# Substitutions in a minibinder for a pRiA4b Orf3-like protein

The target is a bacterial plasmid pRiA4b Orf3-like domain-containing protein.

Target sequence: MKNQIFKFRVSIDKRIYRVLEVKGGMSLYKFAETITKAYDFYFDHCFGFFNVTQGNIFDSEEVYELFTDLEDCESTPGAKGVKKEYVSAVFHPGKKMTFYFDYGDDWHFLTECLEVNEPNSQKKYPQVVEAKGKIEQYPIYDDEDEEDFDDDAFEEAINQR

Starting binder sequence: MTELEIYHEEMQELGRQYQEAKKEDTKASRLLRYKIRKQLKKLMKEVLAKFGSTKDPIYKSIKKIYLMNN

All structures and binding outcomes described here are computed predictions, and none has been measured.

## N69I

N69, in the binder's third helix, only grazes target G104. With isoleucine there, the design comes out ahead of the starting binder in the prediction and becomes the working design.

I69 is just as marginal a contact, but the binder shifts. Its M68 gains a backbone hydrogen bond with target G104 and its K27 reaches target D143 and E144, while its M44 and L48 leave target F154 and its K45 loses a salt bridge to target D151. Any benefit probably comes through this repositioning.

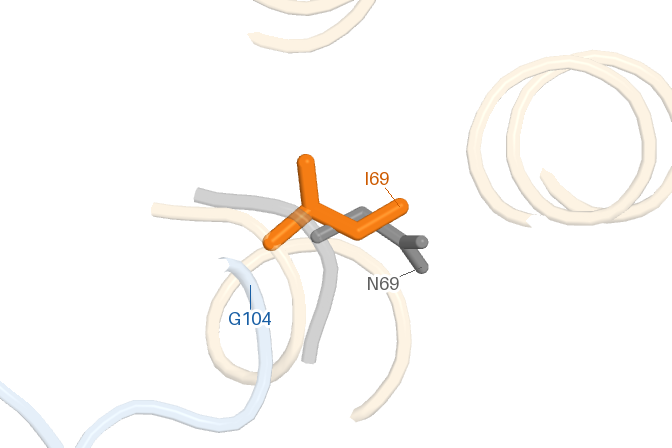
N69I near target G104, with the old binder laid onto the new pose, the old side chain in gray, the new one in orange and target residues in blue. Here and below, any dashes link polar atoms that lie close in one sampled model; only those that persist from model to model count as bonds in the text.

## L67M

Binder L67, also in helix 3, packs against target C46. Methionine comes out far behind in the prediction and is not kept.

No reliable binding pose emerges, so there are no new contacts to examine. Both residues are hydrophobic, which suggests that leucine's compact, branched shape matters here.

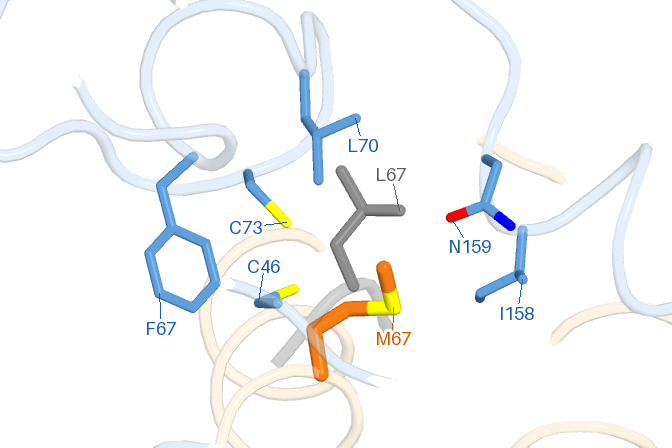
L67M with target C46, F67, L70, C73, I158 and N159.

## S53K and K60L

Binder S53, in the loop before helix 3, hydrogen-bonds to target D72. K60, within that helix, lies along target D72, C73 and E74 and shares a backbone hydrogen bond with E74. Replacing both leaves the design far behind in the prediction, and the pair is dropped.

The binder moves: K53 bonds to the backbone of target N159, and L60 retains only the packing on D72. A weakened hold on this acidic target loop is a plausible cause, though neither substitution can be blamed individually.

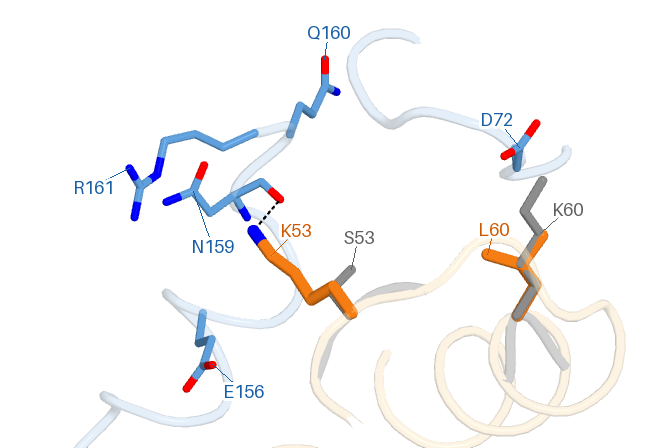
S53K and K60L with target D72, E156, N159, Q160 and R161, the old binder laid onto the new pose.

## L31M

In the binder's second helix, L31 rests on target F149. The methionine version comes out level with the working design in the prediction and is not adopted.

M31 touches target F154 as well as F149, while binder K27 loses its hydrogen bond to the backbone of target D143. The position appears to accept either hydrophobic side chain.

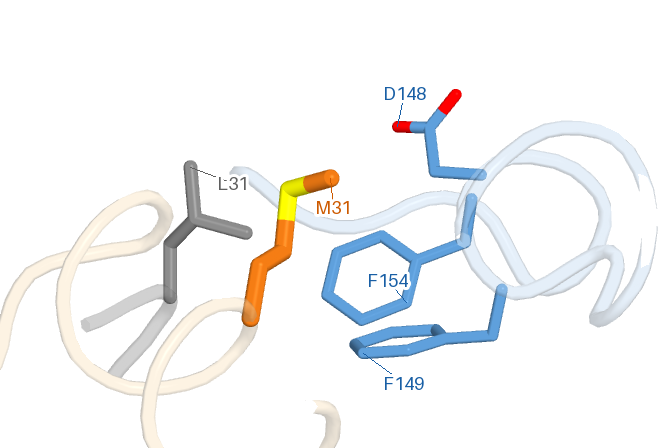
L31M with target D148, F149 and F154.

## K22E

Binder K22, in helix 1, forms a salt bridge with target D106 and a hydrogen bond to the backbone of target Y103. The prediction puts the glutamate design far behind, so lysine stays.

The variant has no dependable pose. Glutamate cannot donate lysine's hydrogen bond, and it would probably be repelled by target D105 and D106.

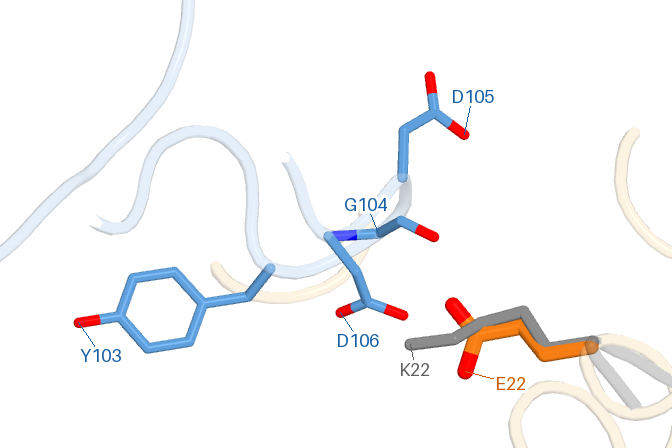
K22E with target Y103, G104, D105 and D106, the variant laid onto the earlier design's pose.

## M68F

Near the end of the binder's third helix, M68 packs against target F67 and Y103, and its backbone bonds with target G104. Phenylalanine comes out far behind in the prediction and is discarded.

Again the complex cannot be modelled with confidence. A flexible methionine may settle against the target's aromatic rings in a way that a rigid, bulky ring cannot.

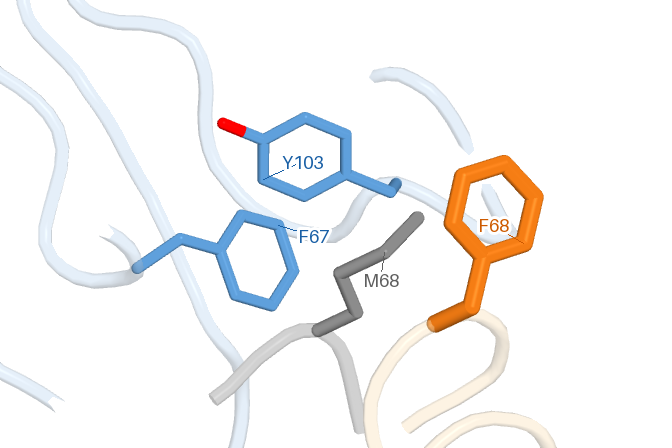
M68F with target F67 and Y103.

## L31I and K35L

Both binder positions are in helix 2, where L31 touches target F149 and K35 has no lasting contact. Together the substitutions fall behind in the prediction, and the working design is unchanged.

Neither new side chain engages the target steadily. Binder Y18 also loses its hydrogen bond to target G104, and binder K27 lets go of target D143 and E144. These losses may explain the result, but cannot be assigned to either substitution.

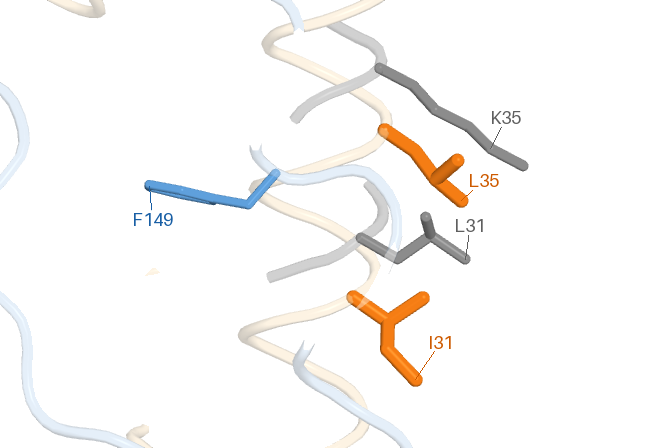
L31I and K35L with target F149.

## L67Y

Tyrosine now replaces binder L67, the helix 3 residue against target C46. It comes out behind in the prediction, and leucine is retained.

Y67 touches target F67 and L70 as well as C46, while binder K27 loses its packing on target E144. Broader contact need not mean a better fit: as with methionine, the likely reading is that leucine's shape suits this spot better.

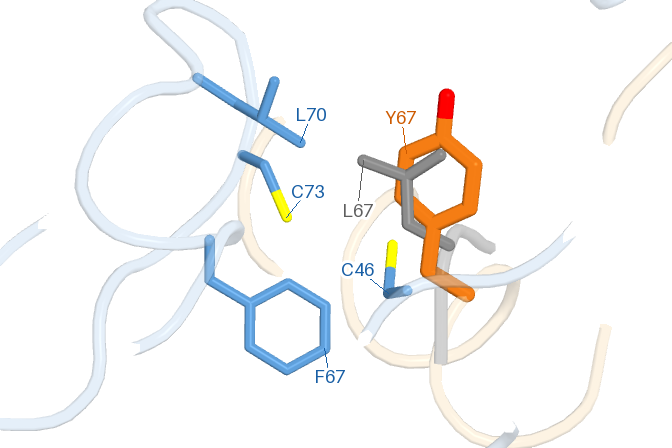
L67Y with target C46, F67, L70 and C73.

## L31I and K64R

The substitution at binder L31, which touches target F149, is paired with one in helix 3. There K64 packs on target F67, C73 and E74 and hydrogen-bonds to target T76. This design comes out ahead in the prediction, and both substitutions enter the working design.

I31 keeps the contact with F149. R64 gives up C73, preserves the other contacts and adds a hydrogen bond to the backbone of E74. Arginine's guanidinium group is well suited to bonding with several partners, which may help, but neither substitution is tested alone.

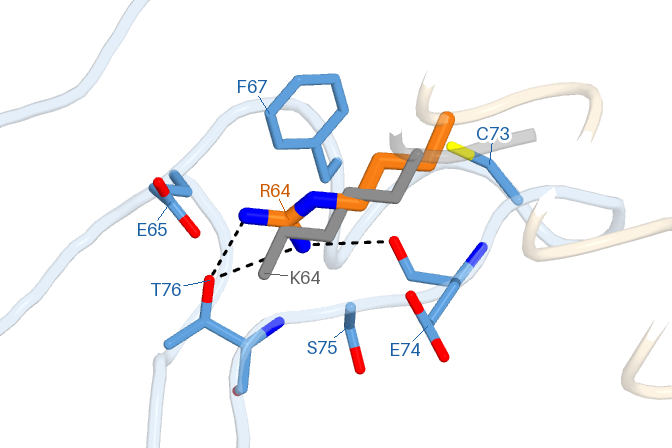
K64R with target E65, F67, C73, E74, S75 and T76.

## K55A

Binder K55, in the loop before helix 3, forms a salt bridge with target E71. With alanine the prediction is essentially unchanged, and the working design keeps its lysine.

A55 makes no steady contact. The lost bridge seems to contribute little, perhaps because water competes for the charges on a flexible loop.

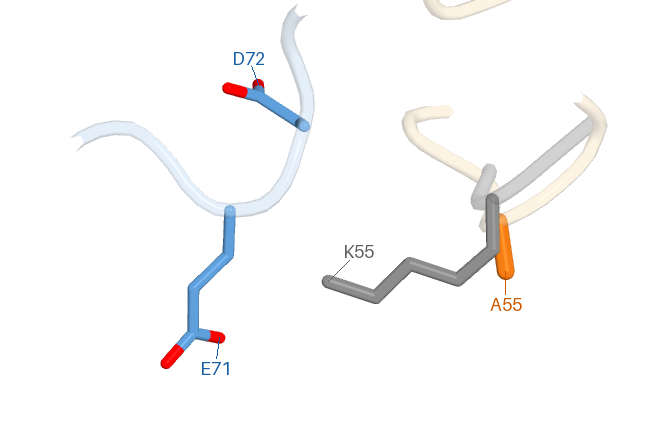
K55A with target E71 and D72.

## L40M

L40, in the binder's second helix, has no persistent contact with the target. Methionine moves the design ahead in the prediction and is carried forward.

M40 makes no steady contact either. Elsewhere, binder R37 gains a salt bridge to target D102 and binder K55 one to target D72. Binder K63 trades D72 for the backbone of target E71, and binder L67 leaves target C46. The effect is presumably indirect, perhaps through how the binder's helices pack.

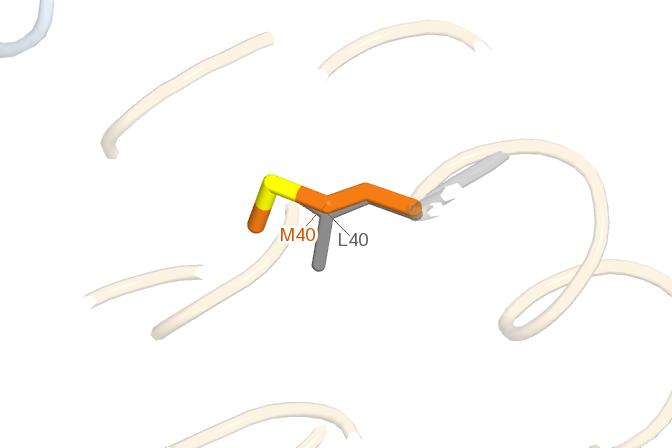
L40M, with the old binder laid onto the new pose and no target residue close enough to draw.

## K22M and M68L

Binder K22 bonds to the backbone of target Y103 and G104 and pairs with target D106. Binder M68 packs on target F67 and Y103, with backbone hydrogen bonds to Y103 and G104. The double substitution comes out far behind in the prediction and is set aside.

M22 lies against G104 and D106 but makes none of lysine's polar interactions. L68 keeps the aromatic packing and loses the backbone bond to Y103. Removal of the positive charge is a likely contributor, consistent with K22E, although the change at 68 may share responsibility.

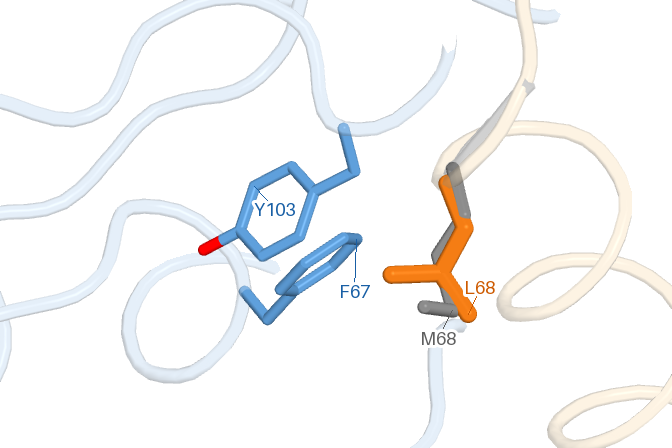
M68L with target F67 and Y103.

## S53V

Here the binder's loop residue S53, which hydrogen-bonds to target D72, is changed alone. Valine trails the working design in the prediction and is not taken up.

V53 packs against target D72 and A157, and binder Y59 loses its contact with D72. A small hydroxyl group probably suits the neighboring carboxylate better than a nonpolar branch does.

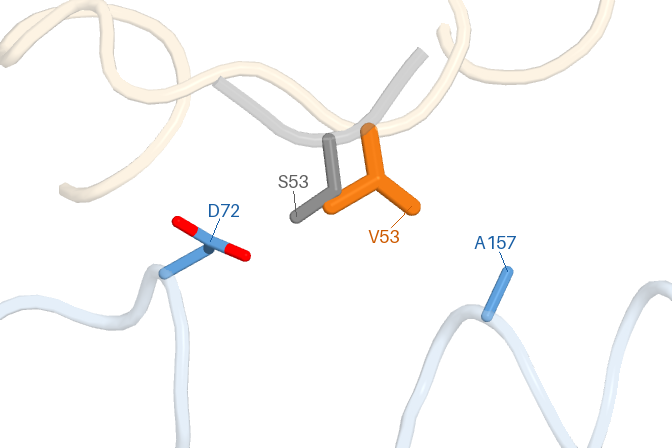
S53V with target D72 and A157.

## K27Y and K63I

By this stage binder K27, in helix 2, only brushes target D143. K63, in helix 3, packs on target C73 and I158 and hydrogen-bonds to the backbone of target E71 and I158. In the prediction the pair comes out far behind, so both lysines remain.

The pose shifts, with Y27 on target P139 and I63 on target F154 and I158. Binder K41 and K45 leave F154, and binder M44 leaves I158. Isoleucine cannot replace lysine's hydrogen bonds between these two parts of the target, which may matter, but the tyrosine could also drive the shift.

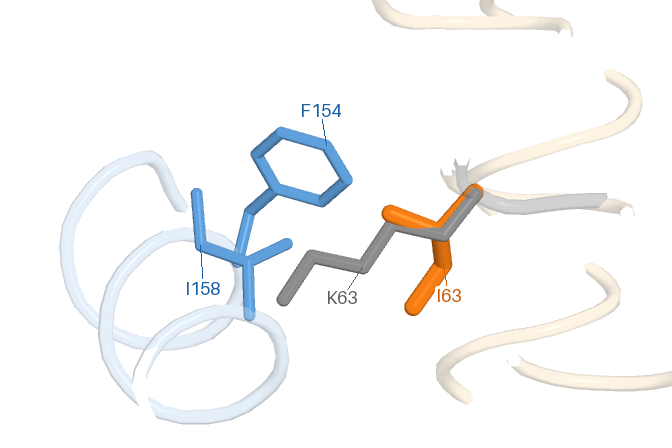
K63I with target F154 and I158, the old binder laid onto the new pose.

## T54H and Y59W

Binder T54, in the loop, lightly touches target D72, while Y59 in helix 3 packs against it. The design with both substitutions comes out behind in the prediction and goes no further.

H54 remains peripheral. W59 keeps the packing on D72, bonds to its backbone and reaches target I158, and binder R33 gains a salt bridge to target D105. These added contacts do not explain the outcome.

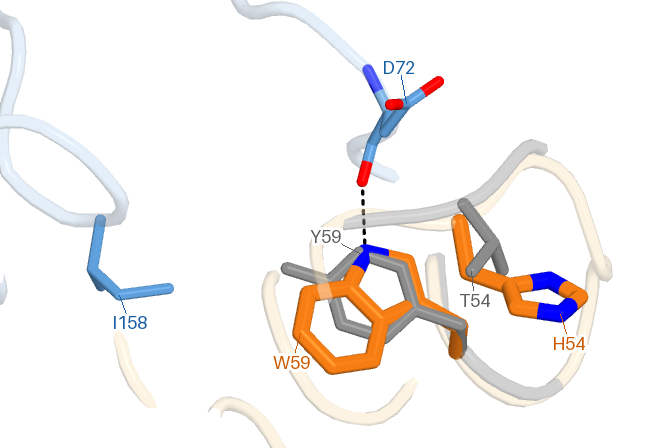
T54H and Y59W with target D72 and I158.

## R33E

R33, in the binder's second helix, makes only glancing contact with target D105. Glutamate puts the design behind in the prediction, and arginine is kept.

E33 places a negative charge close to D105, and among other rearrangements binder R37 loses its salt bridge to target D102. Repulsion is the likely cause, since charges act on one another even without close packing.

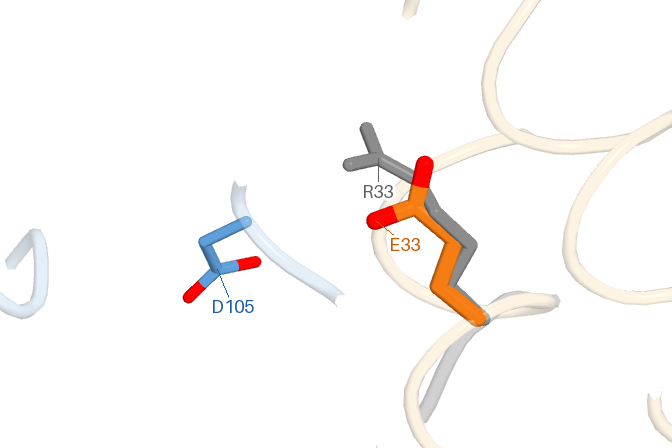
R33E with target D105.

## L48R

In helix 2, binder L48 packs against target F154 and I158. Arginine comes out behind in the prediction and is not carried forward.

R48 merely skims target E156. Binder M44 also loses both F154 and I158, and binder K41 loses F154. New salt bridges form to target E71 and D72, but they apparently cannot make up for the disrupted hydrophobic patch.

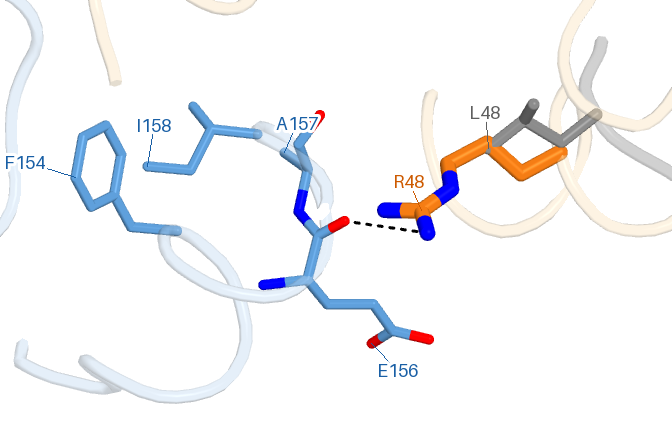
L48R with target F154, E156, A157 and I158.

## What the predictions favor

The best design overall carries L31I, L40M, K64R and N69I. It comes out far ahead of the starting binder in the prediction, with a confidently modelled interface.

Final binder sequence: MTELEIYHEEMQELGRQYQEAKKEDTKASRILRYKIRKQMKKLMKEVLAKFGSTKDPIYKSIKRIYLMIN

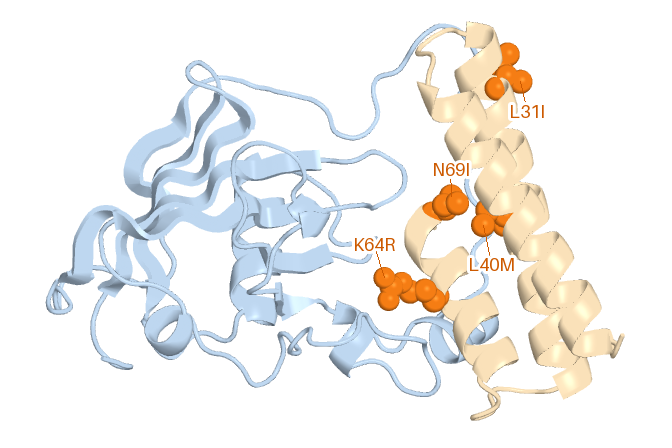
The final complex, with the target in pale blue, the binder in pale orange and the side chains that differ from the start as orange spheres.

The predictions favor positive charge facing the target's D102–D106 loop. Binder K22 pairs with D106 and bonds to the nearby backbone, while binder R37 pairs with D102 and D105. Acidic residues at binder positions 22 and 33 are best avoided.

At the target's E71–T76 loop, the favored binder offers hydrogen bonds: a small serine at 53, lysines at 60 and 63, and arginine at 64. Apart from serine, these preferences rest on paired substitutions and are less certain. The charge at binder position 55 appears dispensable, at least when paired with target E71.

Target F154 and I158 call for nonpolar packing, supplied by binder M44, L48 and Y66, with binder K41 and K45 adding salt bridges to target E155 and D151. Arginine at 48 is disfavored even on so acidic a target. Against target F67 and Y103, the predictions favor methionine at binder position 68, and next to it leucine at 67. Avoid an aromatic ring at either position, or methionine at 67. Finally, they favor binder M40 and I69, which make little or no direct contact and probably help by positioning the residues that do.